Designing a nanobody against a DUF3343 domain-containing protein

The target is a DUF3343 domain-containing protein from Anaerotruncus colihominis, possibly a single domain of it: MTGYGVIAFESTHLAMQAERRLREAFPIAMMPTPRSITASCGISVRFSLADLDAVTEAMRSIGPDGGWQVHCL

The starting nanobody, numbered sequentially rather than by an antibody scheme: EVQLVESGGGLVQPGGSLTLSCAASGSTISTYIMAWYRQAPGKKRELVAEINVDGRTYYMDSVKGRFTISRDNAKNSVYLQMNSLRAEDTAVYYCAAFGFTEGGPLETHWGQGTLVTVSS

Computed backbone of the complex, before any changes:
């Protein structure tokens, strides 16, 4: 049932950049930011927790510190 | 397919008010995140306000308490009420819509923009 991650963003620029980079390597979905997550941007990325470490590493190469957060749901 | 047309921009004095409207066509906006962005000369386009499908809103810090975003799904429209306007609010204001499809890229739509000038 559970077993997916969500990346929340502080800006739509980061969200769109993340989509472009992550879609190349991972099966992801764009989704509205879940109500339980506080973020400045209402756009989030859903990904498989099987990919957690790889997705997190890819995000470090894309955006500035503090502009994104990973949540396990 | 979603087409967005902004209106309501104009020249206004500091301290004044304007209401921007964004009329959508081609599809209902009920499942879209709607937003207002602005771009001042020589600056990057920045998020001003956003309203989610469930009505949750976000505002940039400099406009909190002065601007209110709202949506009317029955009229397929989004509004930005701007009060206590300042010279730094001068910009072209854009309506944006963000939609989601299973497995596909983020659906994005932008209007052509409406100019707001705040000047004595």
């Amino acid at each position: 049932m559970t077993g997916y991650g969500v990346i929340a963003f502080e800006s739509t620029h980061l969200a769109m950049q993340a989509e472009r980079r992550l879609r190349e390597a991972f099966p992801i979905a764009m989704m509205p930011t879940p109500r339980s997550i506080t973020a400045s941007c209402g756009i989030s990325v859903r990904f498989s927790l099987a990919d957690l470490d790889a997705v997190t590493e890819a995000m470090r190469s894309i955006g500035p510190d503090g502009g994104w957060q990973v949540h396990c749901l | 397919e979603v087409q967005l047309v902004e209106s309501g921009g104009g020249l206004v004095q500091p301290g004044g008010s304007l209401t921007l409207s964004c009329a959508a066509s081609g599809s209902t906006i009920s499942t879209y995140i709607m937003a207002w962005y602005r771009q001042a000369p020589g600056k990057k386009r920045e998020l001003v306000a956003e309203i989610n499908v469930d009505g949750r809103t976000y505002y940039m810090d400099s406009v909190k308490g002065r601007f209110t975003i709202s949506r009317d799904n029955a009229k397929n429209s989004v509004y930005l009420q701007m009060n206590s306007l300042r010279a730094e609010d001068t910009a072209v204001y854009y309506c944006a819509a963000f939609g989601f499809t299973e497995g596909g890229p983020l659906e994005t739509h932008w209007g052509q923009g409406t100019l707001v000038t705040v000047s004595s």

Every structure and outcome here comes from computational prediction, and none is confirmed by experiment.

1. Q: What happens when the binder has phenylalanine in place of Asn52 in CDR2 and aspartate in place of Pro105 in CDR3? A: The pair is predicted to improve binding over the start and is carried forward. Asn52 only grazes the target, whereas Phe52 rests against target Cys41. Position 105 loses its faint contact with target Glu19 and Arg23. The whole binder also shifts, bringing its Ile33 and Glu50 to target Thr12 and its Leu47 to target His13. An aromatic ring plausibly suits the sulfur-bearing cysteine, but neither swap is tested alone.

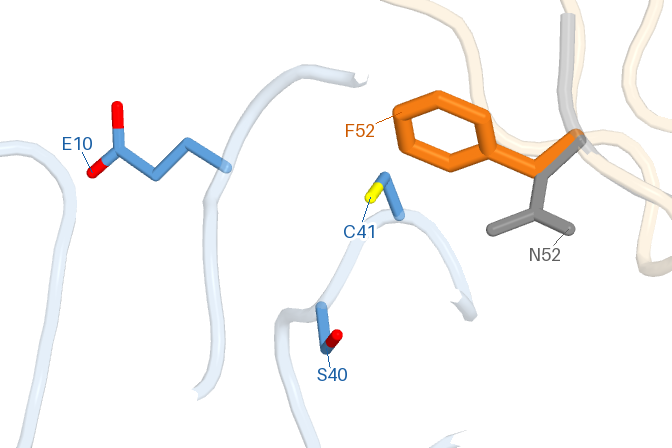
Phenylalanine (orange) in place of Asn52 (gray), with the old binder overlaid on the new pose and target Glu10, Ser40 and Cys41 in blue. Throughout, dashed lines are the polar contacts of just the one model drawn; the text follows the consensus of the predictions, so the two can differ.

2. Q: How does isoleucine in place of Phe100, in CDR3, fare? A: It is predicted to diminish binding greatly, so Phe100 stays. The ring lies on a hydrophobic patch formed by target Met30, Met31, Pro32 and Ile43. Isoleucine is also hydrophobic, but this design cannot be placed reliably on the target, so no contacts explain the drop.

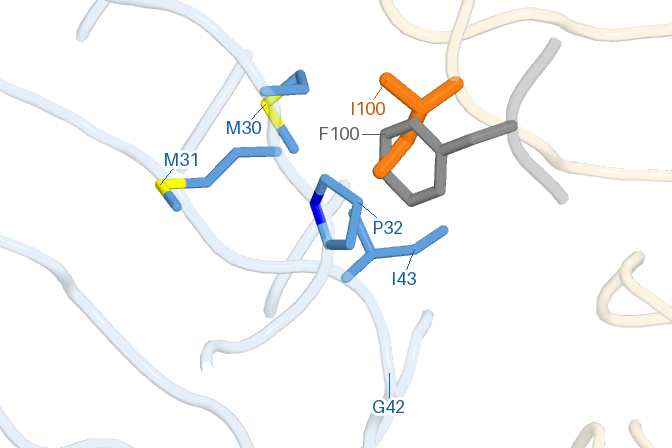
Isoleucine in place of Phe100, with target Met30, Met31, Pro32 and Ile43.

3. Q: What does asparagine in place of Ile33, in CDR1, do? A: This swap is predicted to boost binding strongly and is kept. Ile33 leans on target Thr12, Gly42 and Ile43, while Asn33 hydrogen bonds to Thr12 and the backbone of Cys41. The binder's Glu50 also gains a bond to the backbone of target His13, and its Phe98 reaches target Met16. A small amide probably suits this spot because it satisfies polar groups that a hydrocarbon can only cover.

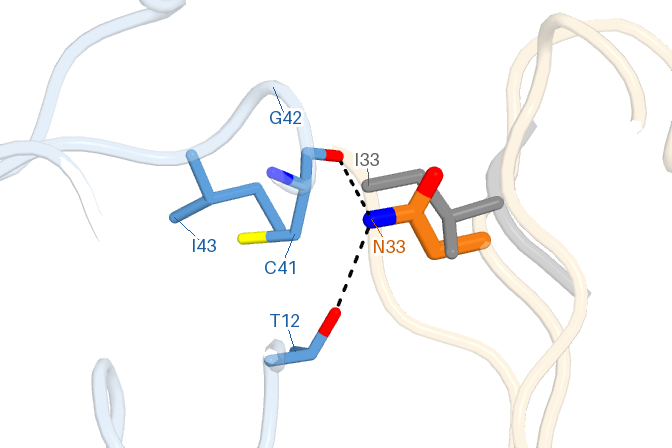
Asparagine in place of Ile33, with target Thr12, Cys41, Gly42 and Ile43.

4. Q: What follows from arginine in place of Thr101, in CDR3? A: Predicted binding is essentially unchanged, and Thr101 stays. Neither side chain makes lasting contact with the target, so the added charge apparently has no partner.

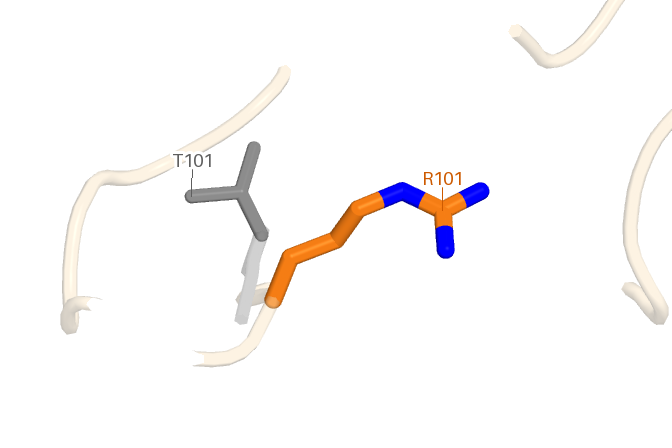
Arginine in place of Thr101, with no target residue near enough to draw.

5. Q: What about phenylalanine in place of Asn33, together with asparagine in place of Phe98 in CDR3? A: By the score, this is far inferior to the best design so far, and it is dropped. The swaps remove the amide that bonds to target Thr12 and Cys41 and the ring that covers target Thr12 and Met16. No dependable pose emerges, and either loss could be responsible.

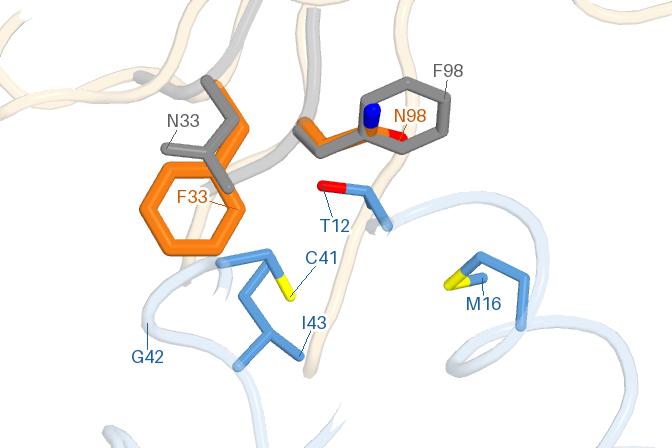
Phenylalanine in place of Asn33 and asparagine in place of Phe98, overlaid on the earlier pose near target Thr12, Met16 and Cys41.

6. Q: How does CDR3 respond to isoleucine in place of Phe100 plus aspartate in place of Glu107? A: The combination is predicted to improve binding, and both swaps are kept. Ile100 covers the same target residues as the ring does (Met30, Met31, Pro32 and Ile43), and position 107 has no stable contact either way. The backbone of binder Gly104 gains hydrogen bonds to target Arg23 and the Met30 backbone. On the other hand, binder Asp105 nears the like charge of target Glu19, and the binder's Glu50 and Phe98 lose some contacts. The loop may simply sit better overall. Since the same isoleucine fares badly in design 2, its effect seems to depend on Asn33, Asp107 or both.

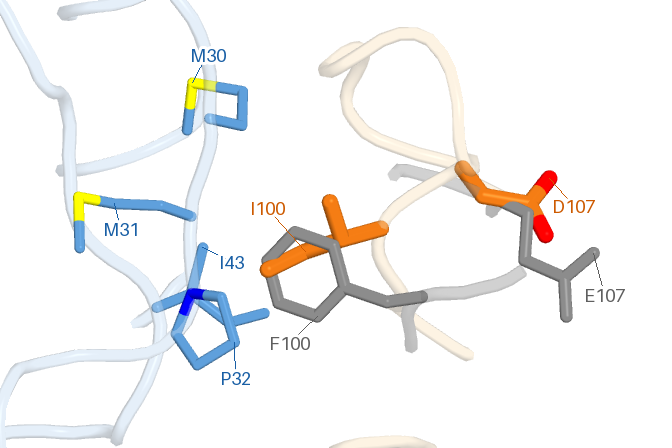
Isoleucine in place of Phe100 and aspartate in place of Glu107, with target Met30, Met31, Pro32 and Ile43.

7. Q: What comes of leucine in place of Glu50 and tryptophan in place of Tyr58, both in CDR2? A: They are predicted to impair binding severely and are discarded. Glu50 hydrogen bonds to the side chain and backbone of target Thr12, and Tyr58 lies against target Glu10 and Ser11. Leucine cannot make those bonds and tryptophan may be too bulky, but without a trustworthy pose both remain guesses.

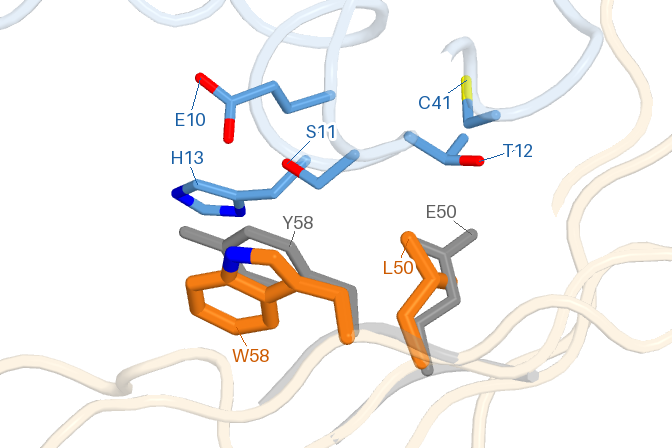
Leucine in place of Glu50 and tryptophan in place of Tyr58, overlaid on the earlier pose near target Glu10, Ser11 and Thr12.

8. Q: What if the binder has valine in place of both Phe52 and Ile100? A: The design is far inferior by the score and is set aside. Val52 still touches target Cys41. Val100 keeps target Met30, Met31 and Ile43 but no longer reaches Pro32. Binder Tyr58 also leaves target Glu10 and Ser11, and binder Leu106 loses its backbone bond to target Glu19. The smaller side chains probably underfill the interface, though their effects cannot be separated.

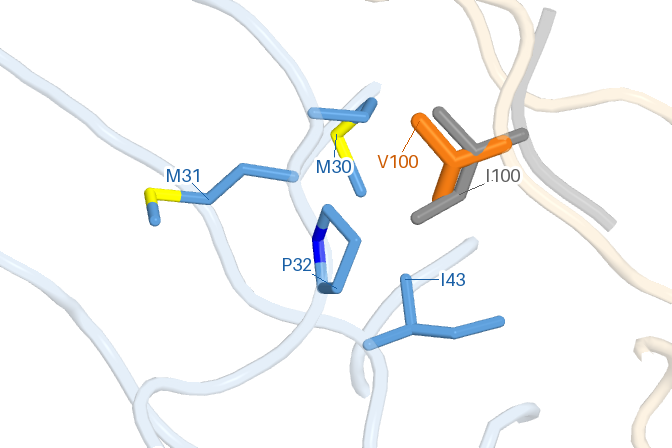
Valine in place of Ile100, with target Met30, Met31, Pro32 and Ile43.

9. Q: How do proline in place of Asn33 and histidine in place of Ile100 fare? A: Together they are predicted to diminish binding sharply, and neither is kept. The binder finds no convincing position, so only chemistry offers reasons. Proline lacks the amide that bonds to target Thr12 and Cys41, and histidine is rather polar for the target's patch around Met30 and Ile43.

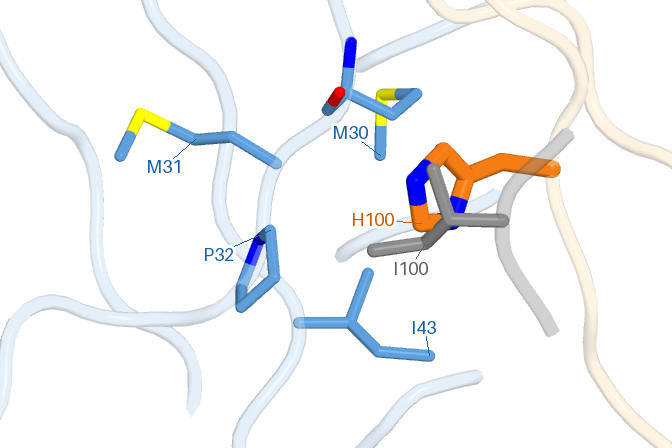
Histidine in place of Ile100, overlaid on the earlier pose near target Met30, Met31, Pro32 and Ile43.

10. Q: What results from phenylalanine in place of Asn33 with isoleucine in place of Phe98? A: The pair is predicted to impair binding greatly and is dropped. Both original residues contact target Thr12, and the new pose is too uncertain to read. Keeping position 98 hydrophobic does not rescue design 5, which casts suspicion on Phe33, although both designs also lack the Phe98 ring.

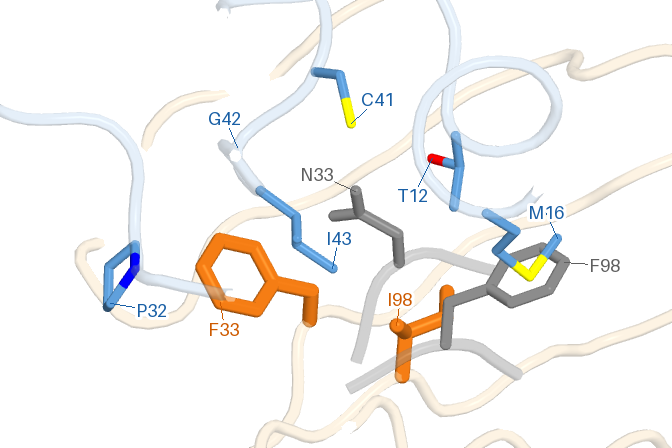
Phenylalanine in place of Asn33 and isoleucine in place of Phe98, with target Thr12, Met16 and Cys41.

11. Q: What do leucine in place of Arg56 and threonine in place of Tyr58 do in CDR2? A: By the score the result is much inferior, so both originals stay. Arg56 hydrogen bonds to the backbone of target Ser40, and Tyr58 covers target Glu10 and Ser11. Neither replacement holds a contact, and binder Leu47 parts from target His13. The shorter side chains seem unable to reach these target loops.

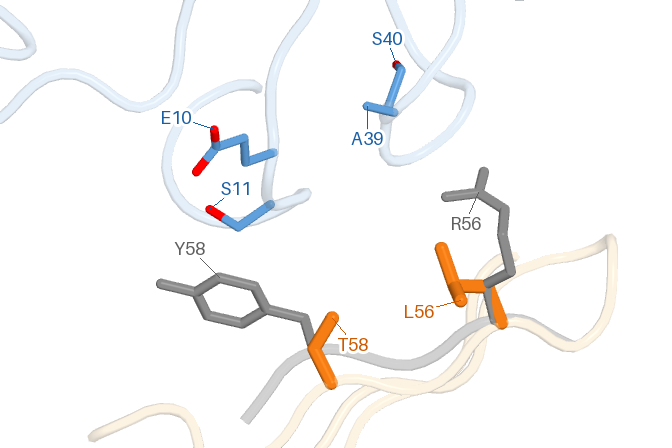
Leucine in place of Arg56 and threonine in place of Tyr58, with target Glu10, Ser11, Ala39 and Ser40.

12. Q: What happens on restoring two starting residues, isoleucine in place of Asn33 and asparagine in place of Phe52? A: The reversal is predicted to diminish binding and is not adopted. Ile33 trades the hydrogen bonds to target Thr12 and Cys41 for nonpolar contact with Thr12, Gly42 and Ile43. Asn52 leaves target Cys41 and bonds to the backbone of Ser40 and Gly42, while the binder's framework Tyr37 rearranges its bonds. The new hydrogen bonds apparently do not repay what is lost, in line with designs 1 and 3.

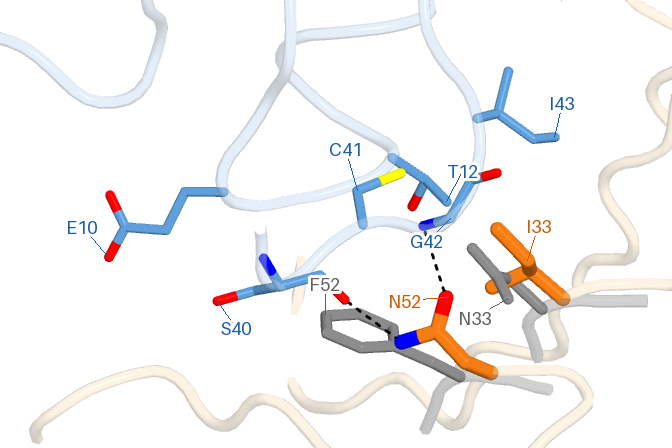
Isoleucine in place of Asn33 and asparagine in place of Phe52, with target Thr12, Ser40, Cys41 and Gly42.

13. Q: What about valine in place of Tyr58 and tryptophan in place of Phe98? A: These swaps are predicted to impair binding heavily and are discarded. Trp98 keeps target Thr12 and adds Met16 and Ile43. Val58, however, loses target Ser11 and only brushes Glu10, and binder Leu106 loses its bond to target Glu19. The missing tyrosine may outweigh the added contact, or the larger ring may itself disturb CDR3.

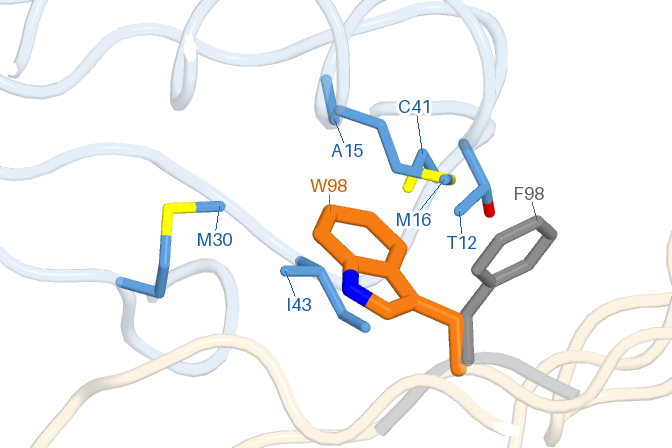
Tryptophan in place of Phe98, with target Thr12, Met16 and Ile43.

14. Q: How does CDR3 take phenylalanine in place of Gly104 and tryptophan in place of Asp105? A: The design is about level with the best design so far by the score, and is not adopted. Phe104 preserves the backbone bonds to target Arg23 and Met30 and adds contact with Ala29. Trp105 lies against target Arg23, giving up a salt bridge to it but also ending the like-charge approach to target Glu19. Gains and losses may cancel.

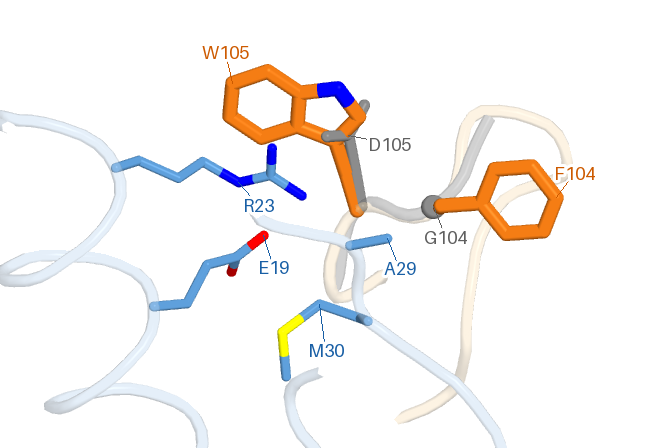
Phenylalanine in place of Gly104 and tryptophan in place of Asp105, with target Glu19, Arg23, Ala29 and Met30.

15. Q: What follows from methionine in place of Phe52 and glutamine in place of Arg56? A: This design is inferior by the score, and neither swap is kept. Met52 still meets target Cys41, and Gln56 still bonds to the backbone of target Ser40, so the contacts do not explain the decline. The ring's rigidity or the arginine's charge may matter.

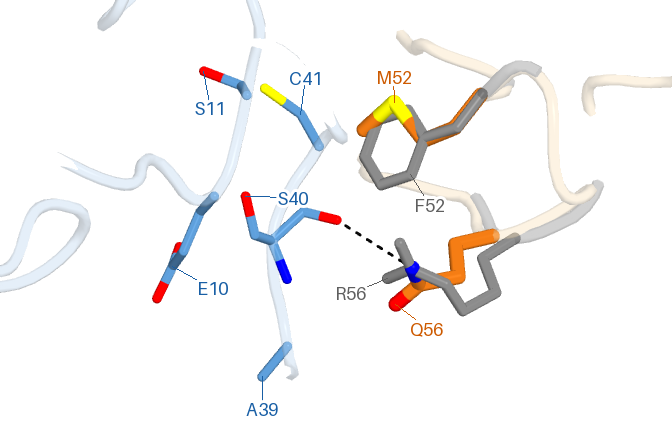
Methionine in place of Phe52 and glutamine in place of Arg56, with target Glu10, Ser40 and Cys41.

16. Q: What does tryptophan in place of Arg56 do by itself? A: It is predicted to diminish binding greatly, so Arg56 stays. The bond to the backbone of target Ser40 disappears, and Trp56 finds no lasting partner. Binder Tyr58 also loses target Glu10, although binder Phe52 picks up target Ser40. This single swap suggests that the site favors a long, flexible hydrogen bond donor over a bulky ring.

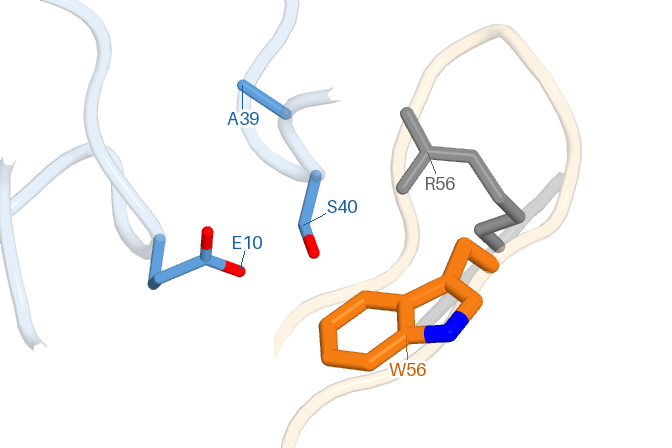
Tryptophan in place of Arg56, with target Glu10, Ala39 and Ser40.

17. Q: What is the effect of reversing a charge, with arginine in place of Asp105? A: Predicted binding hardly moves, and Asp105 stays. Aspartate forms a salt bridge with target Arg23 but sits near target Glu19, whereas Arg105 rests against Arg23 despite their shared charge. Each pairs a favorable contact with a repulsion, which may explain the tie.

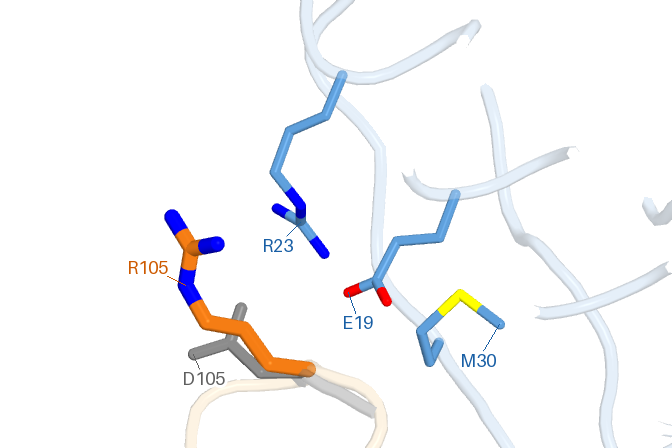
Arginine in place of Asp105, with target Glu19, Arg23 and Met30.

18. Q: How do leucine in place of Asn33 and tyrosine in place of Gly104 fare? A: The design is far inferior by the score and is dropped. It yields no reliable pose. Leucine cannot reproduce the side-chain bonds to target Thr12 and Cys41, whereas position 104 bonds through its backbone and accepts a ring in design 14. Leu33 is therefore the likelier cause, though it is not tested alone.

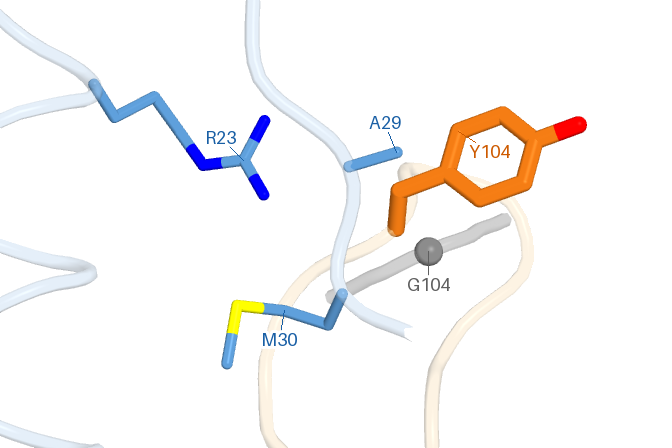
Tyrosine in place of Gly104, with target Arg23, Ala29 and Met30.

19. Q: What comes of phenylalanine in place of Asn33 with methionine in place of Ile100? A: The pair is predicted to impair binding severely and is discarded. The binder's placement is uncertain, as in every design carrying Phe33. Losing the bonds to target Thr12 and Cys41 is a plausible cause, but methionine may also fit the target's hydrophobic patch poorly.

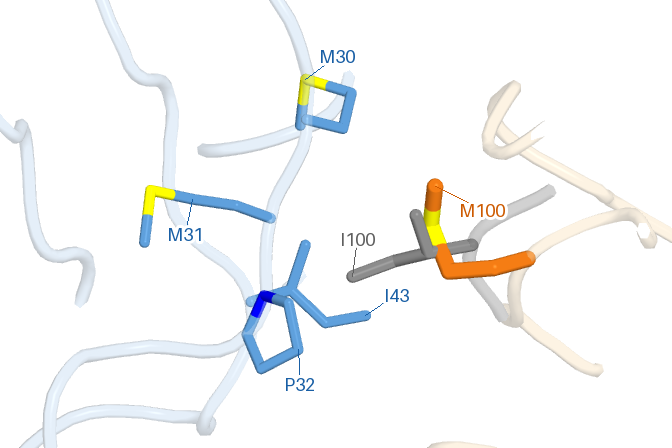
Methionine in place of Ile100, overlaid on the earlier pose near target Met30, Met31, Pro32 and Ile43.

Design 6 is the best overall, far superior to the start by the score and with a confidently predicted interface. It carries the new residues Asn33, Phe52, Ile100, Asp105 and Asp107.

Its sequence: EVQLVESGGGLVQPGGSLTLSCAASGSTISTYNMAWYRQAPGKKRELVAEIFVDGRTYYMDSVKGRFTISRDNAKNSVYLQMNSLRAEDTAVYYCAAFGITEGGDLDTHWGQGTLVTVSS

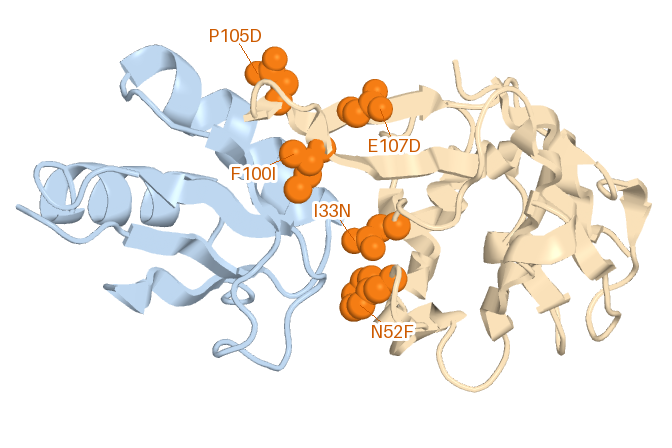
The whole final complex, with the target pale blue, the binder pale orange and the side chains that differ from the start as orange spheres.

The predictions favor a binder that meets target Thr12 and the Cys41 backbone with polar groups. A small amide at binder position 33 has the clearest support, with Glu50 supplying further bonds to the threonine. Around them, the favored binder has aromatic rings: Phe52 on target Cys41, Tyr58 on target Glu10 and Ser11, and Phe98 on target Thr12. The evidence for these rings and for Glu50 comes only from paired swaps. Binder Arg56 provides a long donor to the backbone of target Ser40, while framework Tyr37 and Leu47, never varied, meet target His13.

In CDR3, the predictions favor hydrophobic cover for target Met30, Met31, Pro32 and Ile43, supplied by binder Ile100 with help from Leu106, though isoleucine succeeds only alongside Asn33 and Asp107. The backbones of binder residues 104 and 106 tie the loop to target Arg23, Met30 and Glu19, while the side chains at binder positions 101, 104 and 105 appear tolerant. The predictions argue against hydrophobic residues at 33, leucine or tryptophan at 56, and swap pairs that put a short side chain at 58 or valine at 52 and 100.